Notes on a nanobody against RNA polymerase subunit sigma-54

The target was RNA polymerase subunit sigma-54 from unclassified Betaproteobacteria.

Target sequence: MQIPLQITIRDFSHSPALSSRIREKAEKLQDLHPGIVSCRVTVEELGKHQRHGHHFRARVDVRIPGKELVAHHEDEDAFAALREAFDSVRRQLEEAARPTRREIKARSPVGSA

Starting nanobody, numbered sequentially along the chain: QVQLQESGGGLVQPGGSLRLSCSASGSNIVVDDMGWYRQALGKQRELVANILIDGTTKYIDSVKGRFTISRDNAKNMVYLQMNSLKPEDTAVYFCNALILPNPRSHTLNQYWGQGTQVTVSS

Structure prediction before any mutation:
């Protein structure tokens, strides 16, 4: 992967299939958004597994110049939690690339310094 | 202390072959994905080939059928056999790997080698 990538897997056994999927999703995200400077991904099995079976939280932390974009999602399937967290960060990246009406209006009204 | 070290680069004529090697070194490391990237002058670094610990491979389209990636898990080695080389394959080739740097770590970090030059020229 062209940018720094860290993958942390906590409270369950490491899976090469999971780490490979994380790398694949991070690479696709960078291909769509060349401004990304780093990506950190954490997948964790939550401590409530006794009542609900296996339950996972995926966190995706993507940095661009001047911003940190973060999402997390929980699911009984670690791959599903991962997919949703990446989809959320992708949507945040798309929003960060768009000017807003409030930003345009608030910054520079015509006729003021 | 995790280090990746490439070897096997050089100057070859079009149609020639080279074999790149990369070793991952460090005490009690676990090496996950390994792969090769390349960077031509004035271009961004791009994936060439990747290989998972289970032997699953991926190649970019421009090298399929000409390049073969393989690994030796006992030695933490990855290889790139490059056949039918073309001038457009000229680049610095970098080894890359995801590695657990010690047995108590839960974090795979990405590591890079220093690169080895491949030049395909008449």
């Amino acid at each position: 992967m062209q940018i720094p990538l860290q993958i942390t897997i906590r409270d369950f056994s490491h899976s090469p299939a999971l780490s490979s999927r994380i790398r694949e999703k991070a690479e696709k995200l960078q291909d769509l958004h060349p401004g990304i400077v780093s990506c950190r991904v954490t997948v964790e099995e939550l401590g409530k597994h006794q009542r609900h079976g296996h339950h996972f939280r995926a966190r995706v932390d993507v940095r661009i110049p001047g911003k940190e974009l973060v999402a997390h999602h929980e699911d009984e399937d670690a791959f599903a939690a991962l997919r949703e967290a990446f989809d959320s960060v992708r949507r945040q990246l798309e929003e960060a690339a768009r000017p807003t009406r409030r930003e345009i209006k608030a910054r520079s009204p015509v006729g003021s310094a | 202390q995790v280090q990746l070290q490439e070897s096997g680069g050089g100057l070859v004529q079009p149609g020639g072959s080279l074999r790149l090697s990369c070793s991952a070194s460090g005490s009690n490391i676990v090496v996950d994905d390994m792969g090769w990237y390349r960077q031509a002058l004035g271009k961004q670094r791009e994936l060439v080939a990747n290989i998972l610990i289970d032997g699953t491979t991926k190649y970019i389209d421009s090298v399929k059928g000409r390049f073969t990636i393989s690994r030796d898990n006992a030695k933490n080695m990855v290889y790139l056999q490059m056949n039918s080389l073309k001038p457009e394959d000229t680049a610095v080739y970098f080894c890359n790997a995801l590695i657990l740097p010690n047995p108590r770590s839960h974090t795979l970090n990405q590591y890079w080698g220093q690169g080895t030059q491949v030049t395909v020229s008449s």

All structures and binding outcomes here were predicted, with no experimental measurements behind them.

Round 1. With I53E+L98K introduced, the binder's predicted affinity fell. Binder I53 in CDR2 had rested against target P16, and L98 in CDR3 against target R23. The variant could not be placed reliably. Both changes put charge into packing positions, and lysine may have repelled the target arginine, but their effects were not separated.

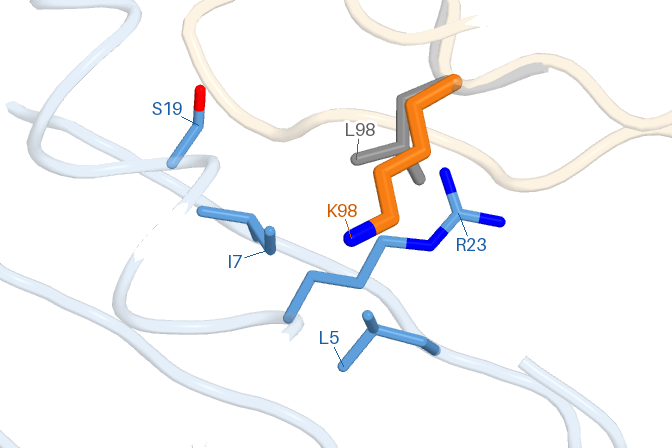
L98K laid onto the earlier design's pose, with the old side chain gray, the new one orange and target L5, I7, S19 and R23 blue. These views use one predicted model apiece and draw its polar contacts as dashes; the discussion ignores those that don't recur across predictions.

Round 2. Predicted affinity after T107S+Q110L stood about level with that of the current lead, still the starting design. Serine kept threonine's packing against target Q6 and hydrogen bond to T8. Binder L110 retained the backbone pairing with target L5 and packed against L5 and R23. That may have offset the hydrogen bonds lost from binder Q110 to the target I3 backbone and from N109 to target Q6. Neither change was kept.

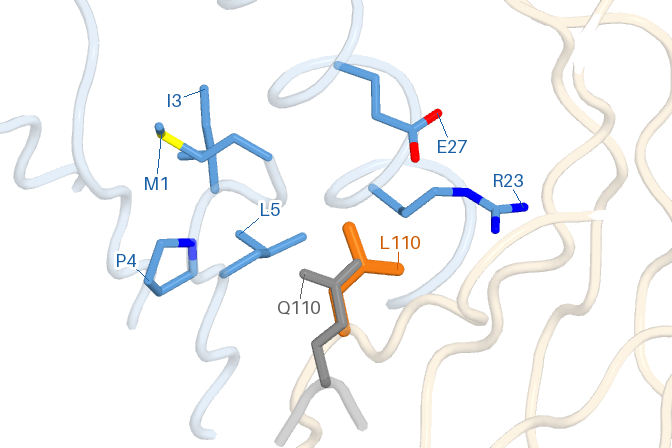
Q110L with target I3, L5, R23 and E27.

Round 3. With Q110E in place, modelled binding was weaker than for the current lead. The glutamine had hydrogen-bonded to the target backbone at I3 and L5, and the variant gave no dependable pose. Glutamate has nearly the same shape, which pointed to its charge or its missing amide donor.

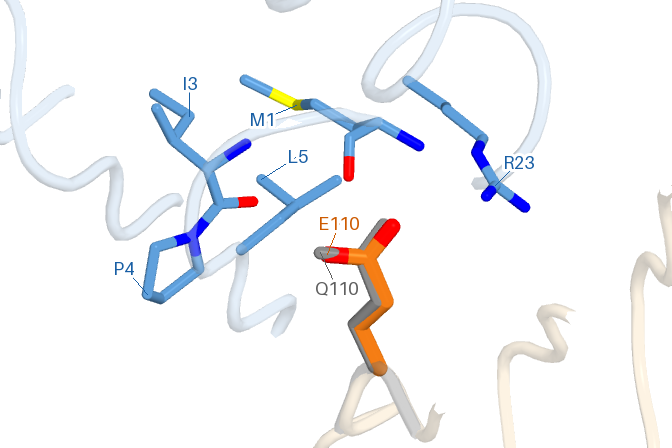
Q110E laid onto the earlier design's pose, with target I3, L5 and R23.

Round 4. L100R, when placed in the current lead, shifted predicted binding favorably and was carried forward. Neither side chain at this CDR3 position made lasting contact with the target. Elsewhere, binder D32 lost its hydrogen bond to target S19, and Q110 its bond to the target I3 backbone. The contacts did not explain the gain.

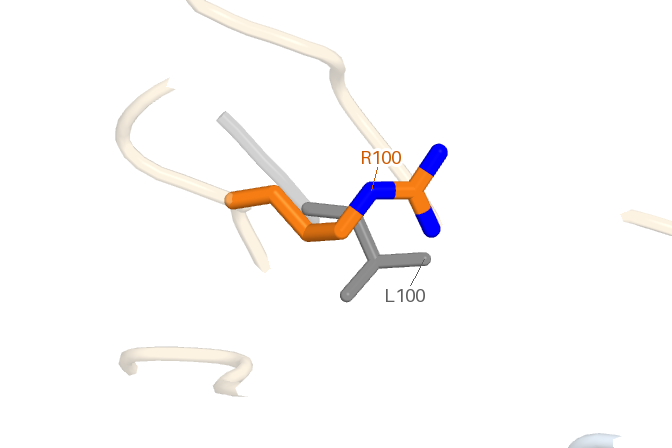
L100R, with no target residue near enough to draw.

Round 5. D32A+L108F was worth a look, because it severely impaired predicted binding. Binder D32 in CDR1 had only grazed target H14, while L108 in CDR3 had paired backbone to backbone with target strand residue I7. No trustworthy complex emerged. The ring may have crowded that pairing, though the alanine could also have been responsible.

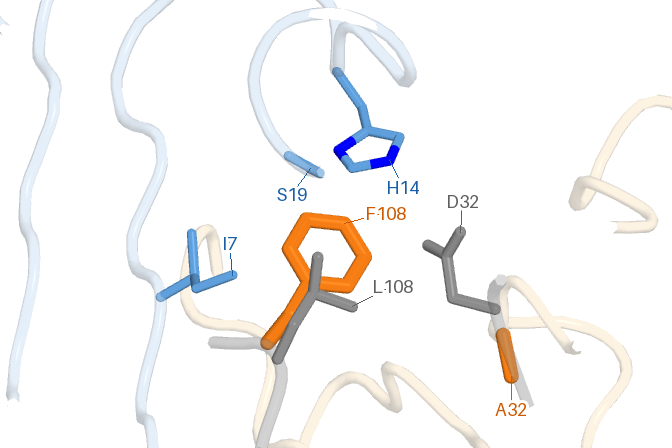
D32A+L108F with target I7, H14 and S19.

Round 6. With D32E+L108I introduced, computed affinity rose, and this became the current lead. The longer E32 hydrogen-bonded to target H14, which aspartate had scarcely reached. Binder I108 kept the backbone bond to target I7 and added packing against it, while T107 lost its bond to target T8. Glutamate's reach and isoleucine's preference for strand geometry could each have helped.

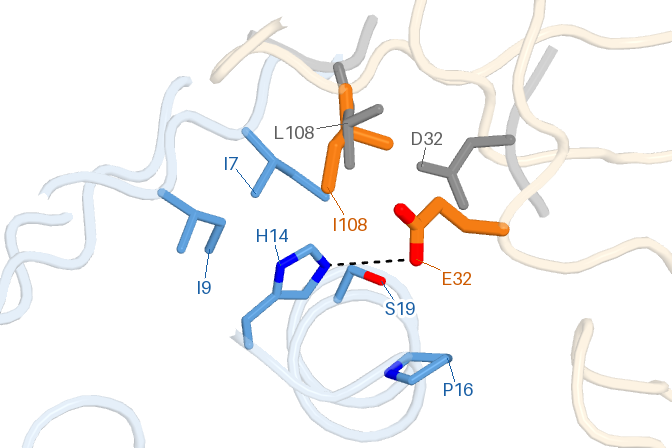
D32E+L108I with target I7, I9, H14 and S19.

Round 7. Predicted affinity after L98I+T107D stood far below that of the current lead. Binder L98 had packed against target I7, S19 and R23, spanning strand and helix, and T107 had lain against target Q6. The variant's placement was uncertain. Earlier branching at 98 may have spoiled the fit, or aspartate, a poor strand former, may have unsettled CDR3.

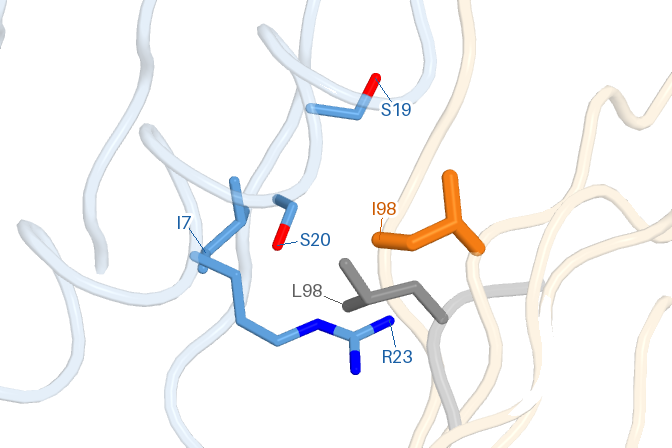
L98I with target I7, S19, S20 and R23.

Round 8. With N50S+L52F in place, modelled binding was weaker than for the current lead. Binder N50 had hydrogen-bonded to target R23, which the shorter serine hardly met. Binder F52 kept leucine's contact with target P16 and extended to H14. The wider aromatic contact was evidently not enough to make this CDR2 pair useful.

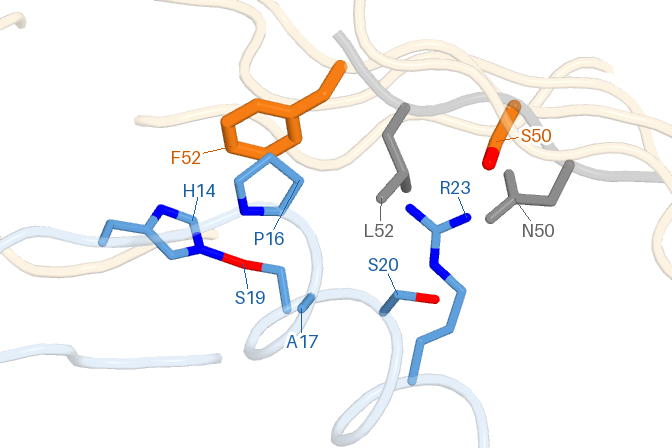
N50S+L52F with target H14, P16, S20 and R23.

Round 9. E32L+Q110E, when placed in the current lead, shifted predicted binding sharply for the worse. Position 32 traded its hydrogen bond to target H14 for packing. Position 110 went from packing against target L5 to a salt bridge with R23, but sat near the like-charged target E27. Binder H106 gained contact with target R10, and L98 lost target I7. Repulsion from E27 would also fit round 3, and the missing H14 bond may have added to the cost.

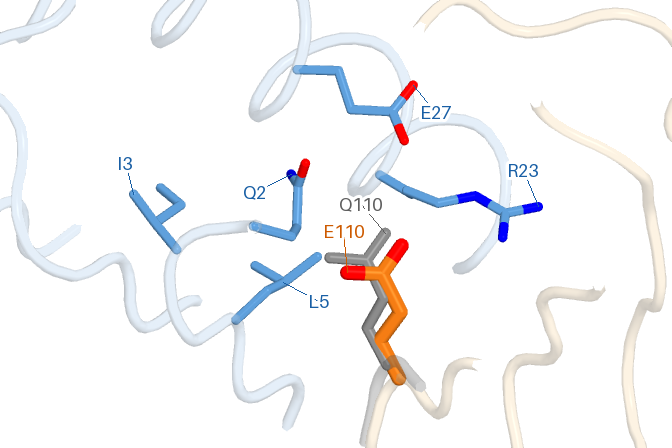
Q110E with target L5, R23 and E27.

Round 10. K58S+Q110H merited a look, because it greatly impaired computed binding. Binder K58 had formed a salt bridge with target E24, and Q110 had leaned on target L5. No reliable pose was found. Serine could not have preserved the bridge, but the rigid histidine ring might also have fitted poorly.

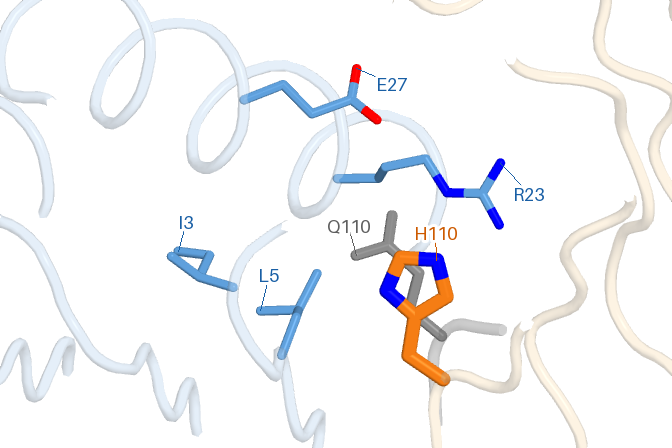
Q110H with target I3, L5, R23 and E27.

Round 11. With D33E+N50V introduced, predicted affinity rose, and both changes entered the current lead. Binder E33 kept aspartate's salt bridge to target R23, packed along that arginine and hydrogen-bonded to target S20. Binder V50 only brushed R23, which lost its hydrogen bonds from binder positions 50 and 96. Binder L52 gained packing against target S20 and H106 against target R10, while L98 lost target I7. The longer acid's fuller hold on the helix plausibly outweighed the losses.

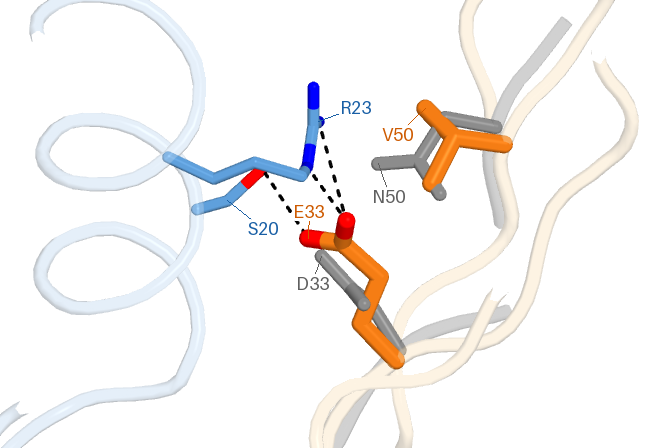
D33E+N50V with target S20 and R23.

Round 12. Modelled affinity after I53R+N96R stood roughly level with that of the current lead, which was retained. Binder R53 packed against target P16 as isoleucine had. Binder N96 had hardly touched target R23, whereas R96 pressed against that like charge and formed a salt bridge with target E27. Binder Q110 exchanged its bond to the target L5 backbone for one to I3, and L98 lost target S19. Gains and penalties may have cancelled.

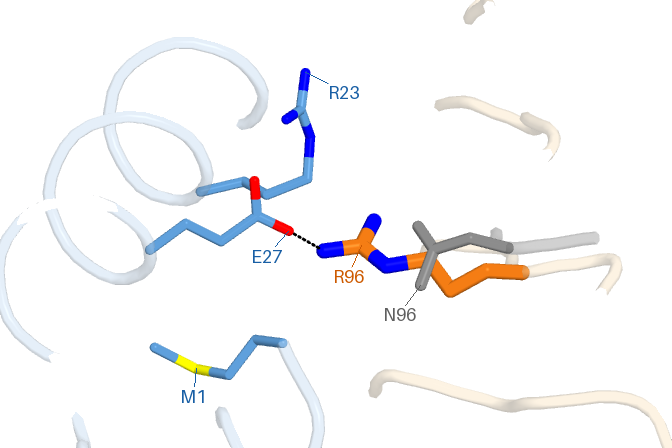
N96R with target M1, R23 and E27.

Round 13. With I108L in place, predicted binding was far weaker than for the current lead. Both isomers paired with the backbone of target I7 and packed against it, so local contacts did not explain the drop. Elsewhere, binder E33 switched its hydrogen bond from target S20 to S19, and binder L52 and I53 lost target S20 and P16, respectively. Binder L98 regained target I7, and T107 its bond to target T8. Isoleucine may have seated the whole binder better against the helix.

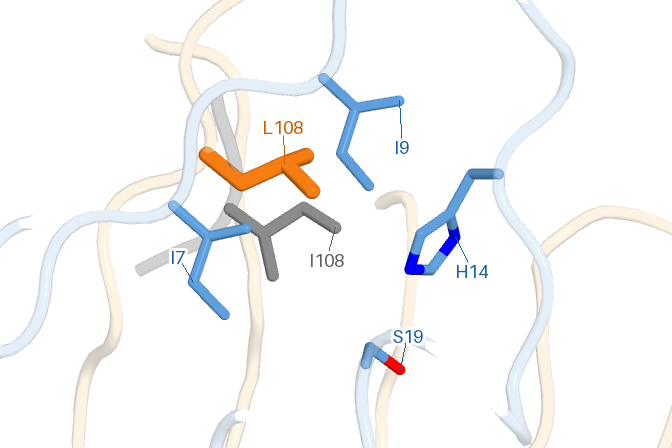
I108L with target I7, I9, H14 and S19.

Round 14. E32A+T107M, when placed in the current lead, shifted computed binding very unfavorably. Binder E32 had hydrogen-bonded to target H14, and T107 had packed against target Q6. The new contacts could not be modelled with confidence. Alanine lacked a side chain able to make that bond, a plausible cost, although methionine's share was unknown.

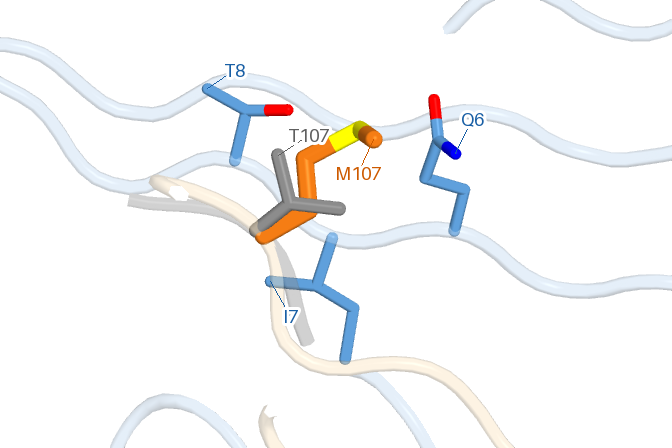
T107M laid onto the earlier design's pose, with target Q6, I7 and T8.

Round 15. T107M+I108T was worth noting, because it impaired predicted binding. Binder M107 still lay against target Q6, but N109 lost its hydrogen bond there. Binder T108 held the backbone pairing with target I7 without isoleucine's packing. Threonine is also beta-branched, so branching seemed insufficient without nonpolar bulk.

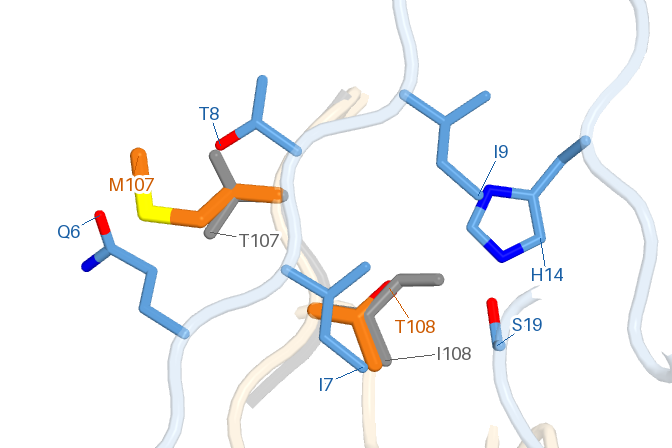
T107M+I108T with target Q6, I7, T8 and I9.

Round 16. With T107V+I108Y introduced, modelled affinity fell steeply. Binder V107 preserved the contact with target Q6. Binder Y108 kept the backbone bond and packing at target I7 and also reached I9 and H14. These contacts did not account for the loss. As in round 5, a ring at 108 may have been too bulky, but it was never tried alone.

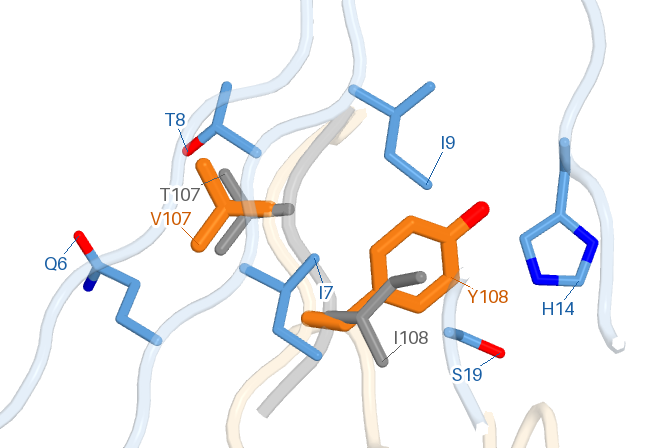
T107V+I108Y with target Q6, I7, I9 and H14.

Round 17. Predicted affinity after E33D stood below that of the current lead. Aspartate kept the salt bridge to target R23 but lost the packing against it and the hydrogen bond to target S20. Binder L52 also lost S20, while N96 regained its bond to target R23 and L98 its contact with target I7. This lone reversal suggested that glutamate's length mattered, at least alongside binder V50.

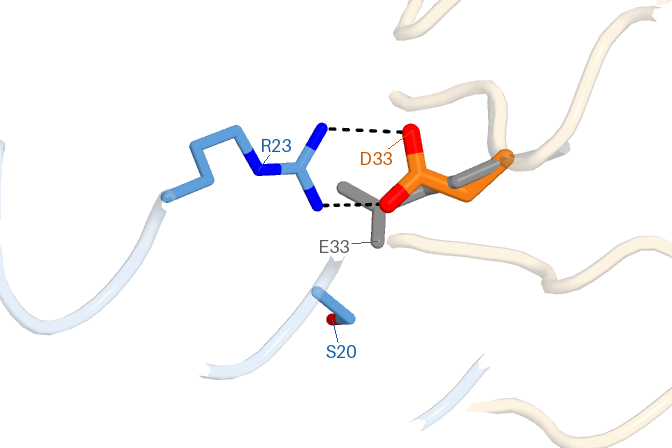
E33D with target S20 and R23.

The best design overall came from round 11 and carried D32E+D33E+N50V+L100R+L108I. It was predicted to bind far better than the start, with a confidently modelled interface.

Final sequence: QVQLQESGGGLVQPGGSLRLSCSASGSNIVVEEMGWYRQALGKQRELVAVILIDGTTKYIDSVKGRFTISRDNAKNMVYLQMNSLKPEDTAVYFCNALIRPNPRSHTINQYWGQGTQVTVSS

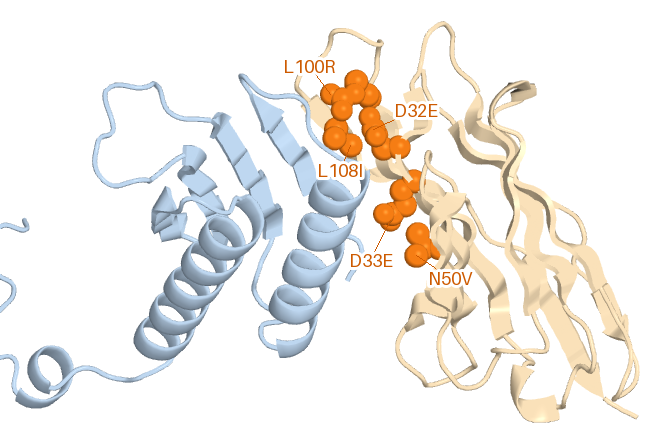
The final complex, with the target pale blue, the binder pale orange and side chains that differ from the start as orange spheres.

The predictions favored a binder that paired its CDR3 backbone with the target strand, through binder H106, I108 and Q110 opposite target I9, I7 and L5. Isoleucine was preferred at 108, where even leucine was costly and designs carrying threonine or a ring lost ground. Position 107 did best with threonine or serine, and 110 with glutamine or leucine, although those alternatives were only tried together. An acid at 110, near target E27, was best avoided.

Along the target helix, the models favored glutamate at binder 33 for target R23 and S20. The best design also retained binder L98 against target S19 and R23, Y37 hydrogen-bonded to target R23 and E27, K58 bridged to target E24, and L52 and I53 against target P16. Target H14 was hydrogen-bonded by binder E32 and, in the final model, by R100, a contact not seen when that arginine was introduced. The predictions disfavored designs that made position 32 nonpolar or replaced binder L98 or K58, though each of those warnings came from paired changes.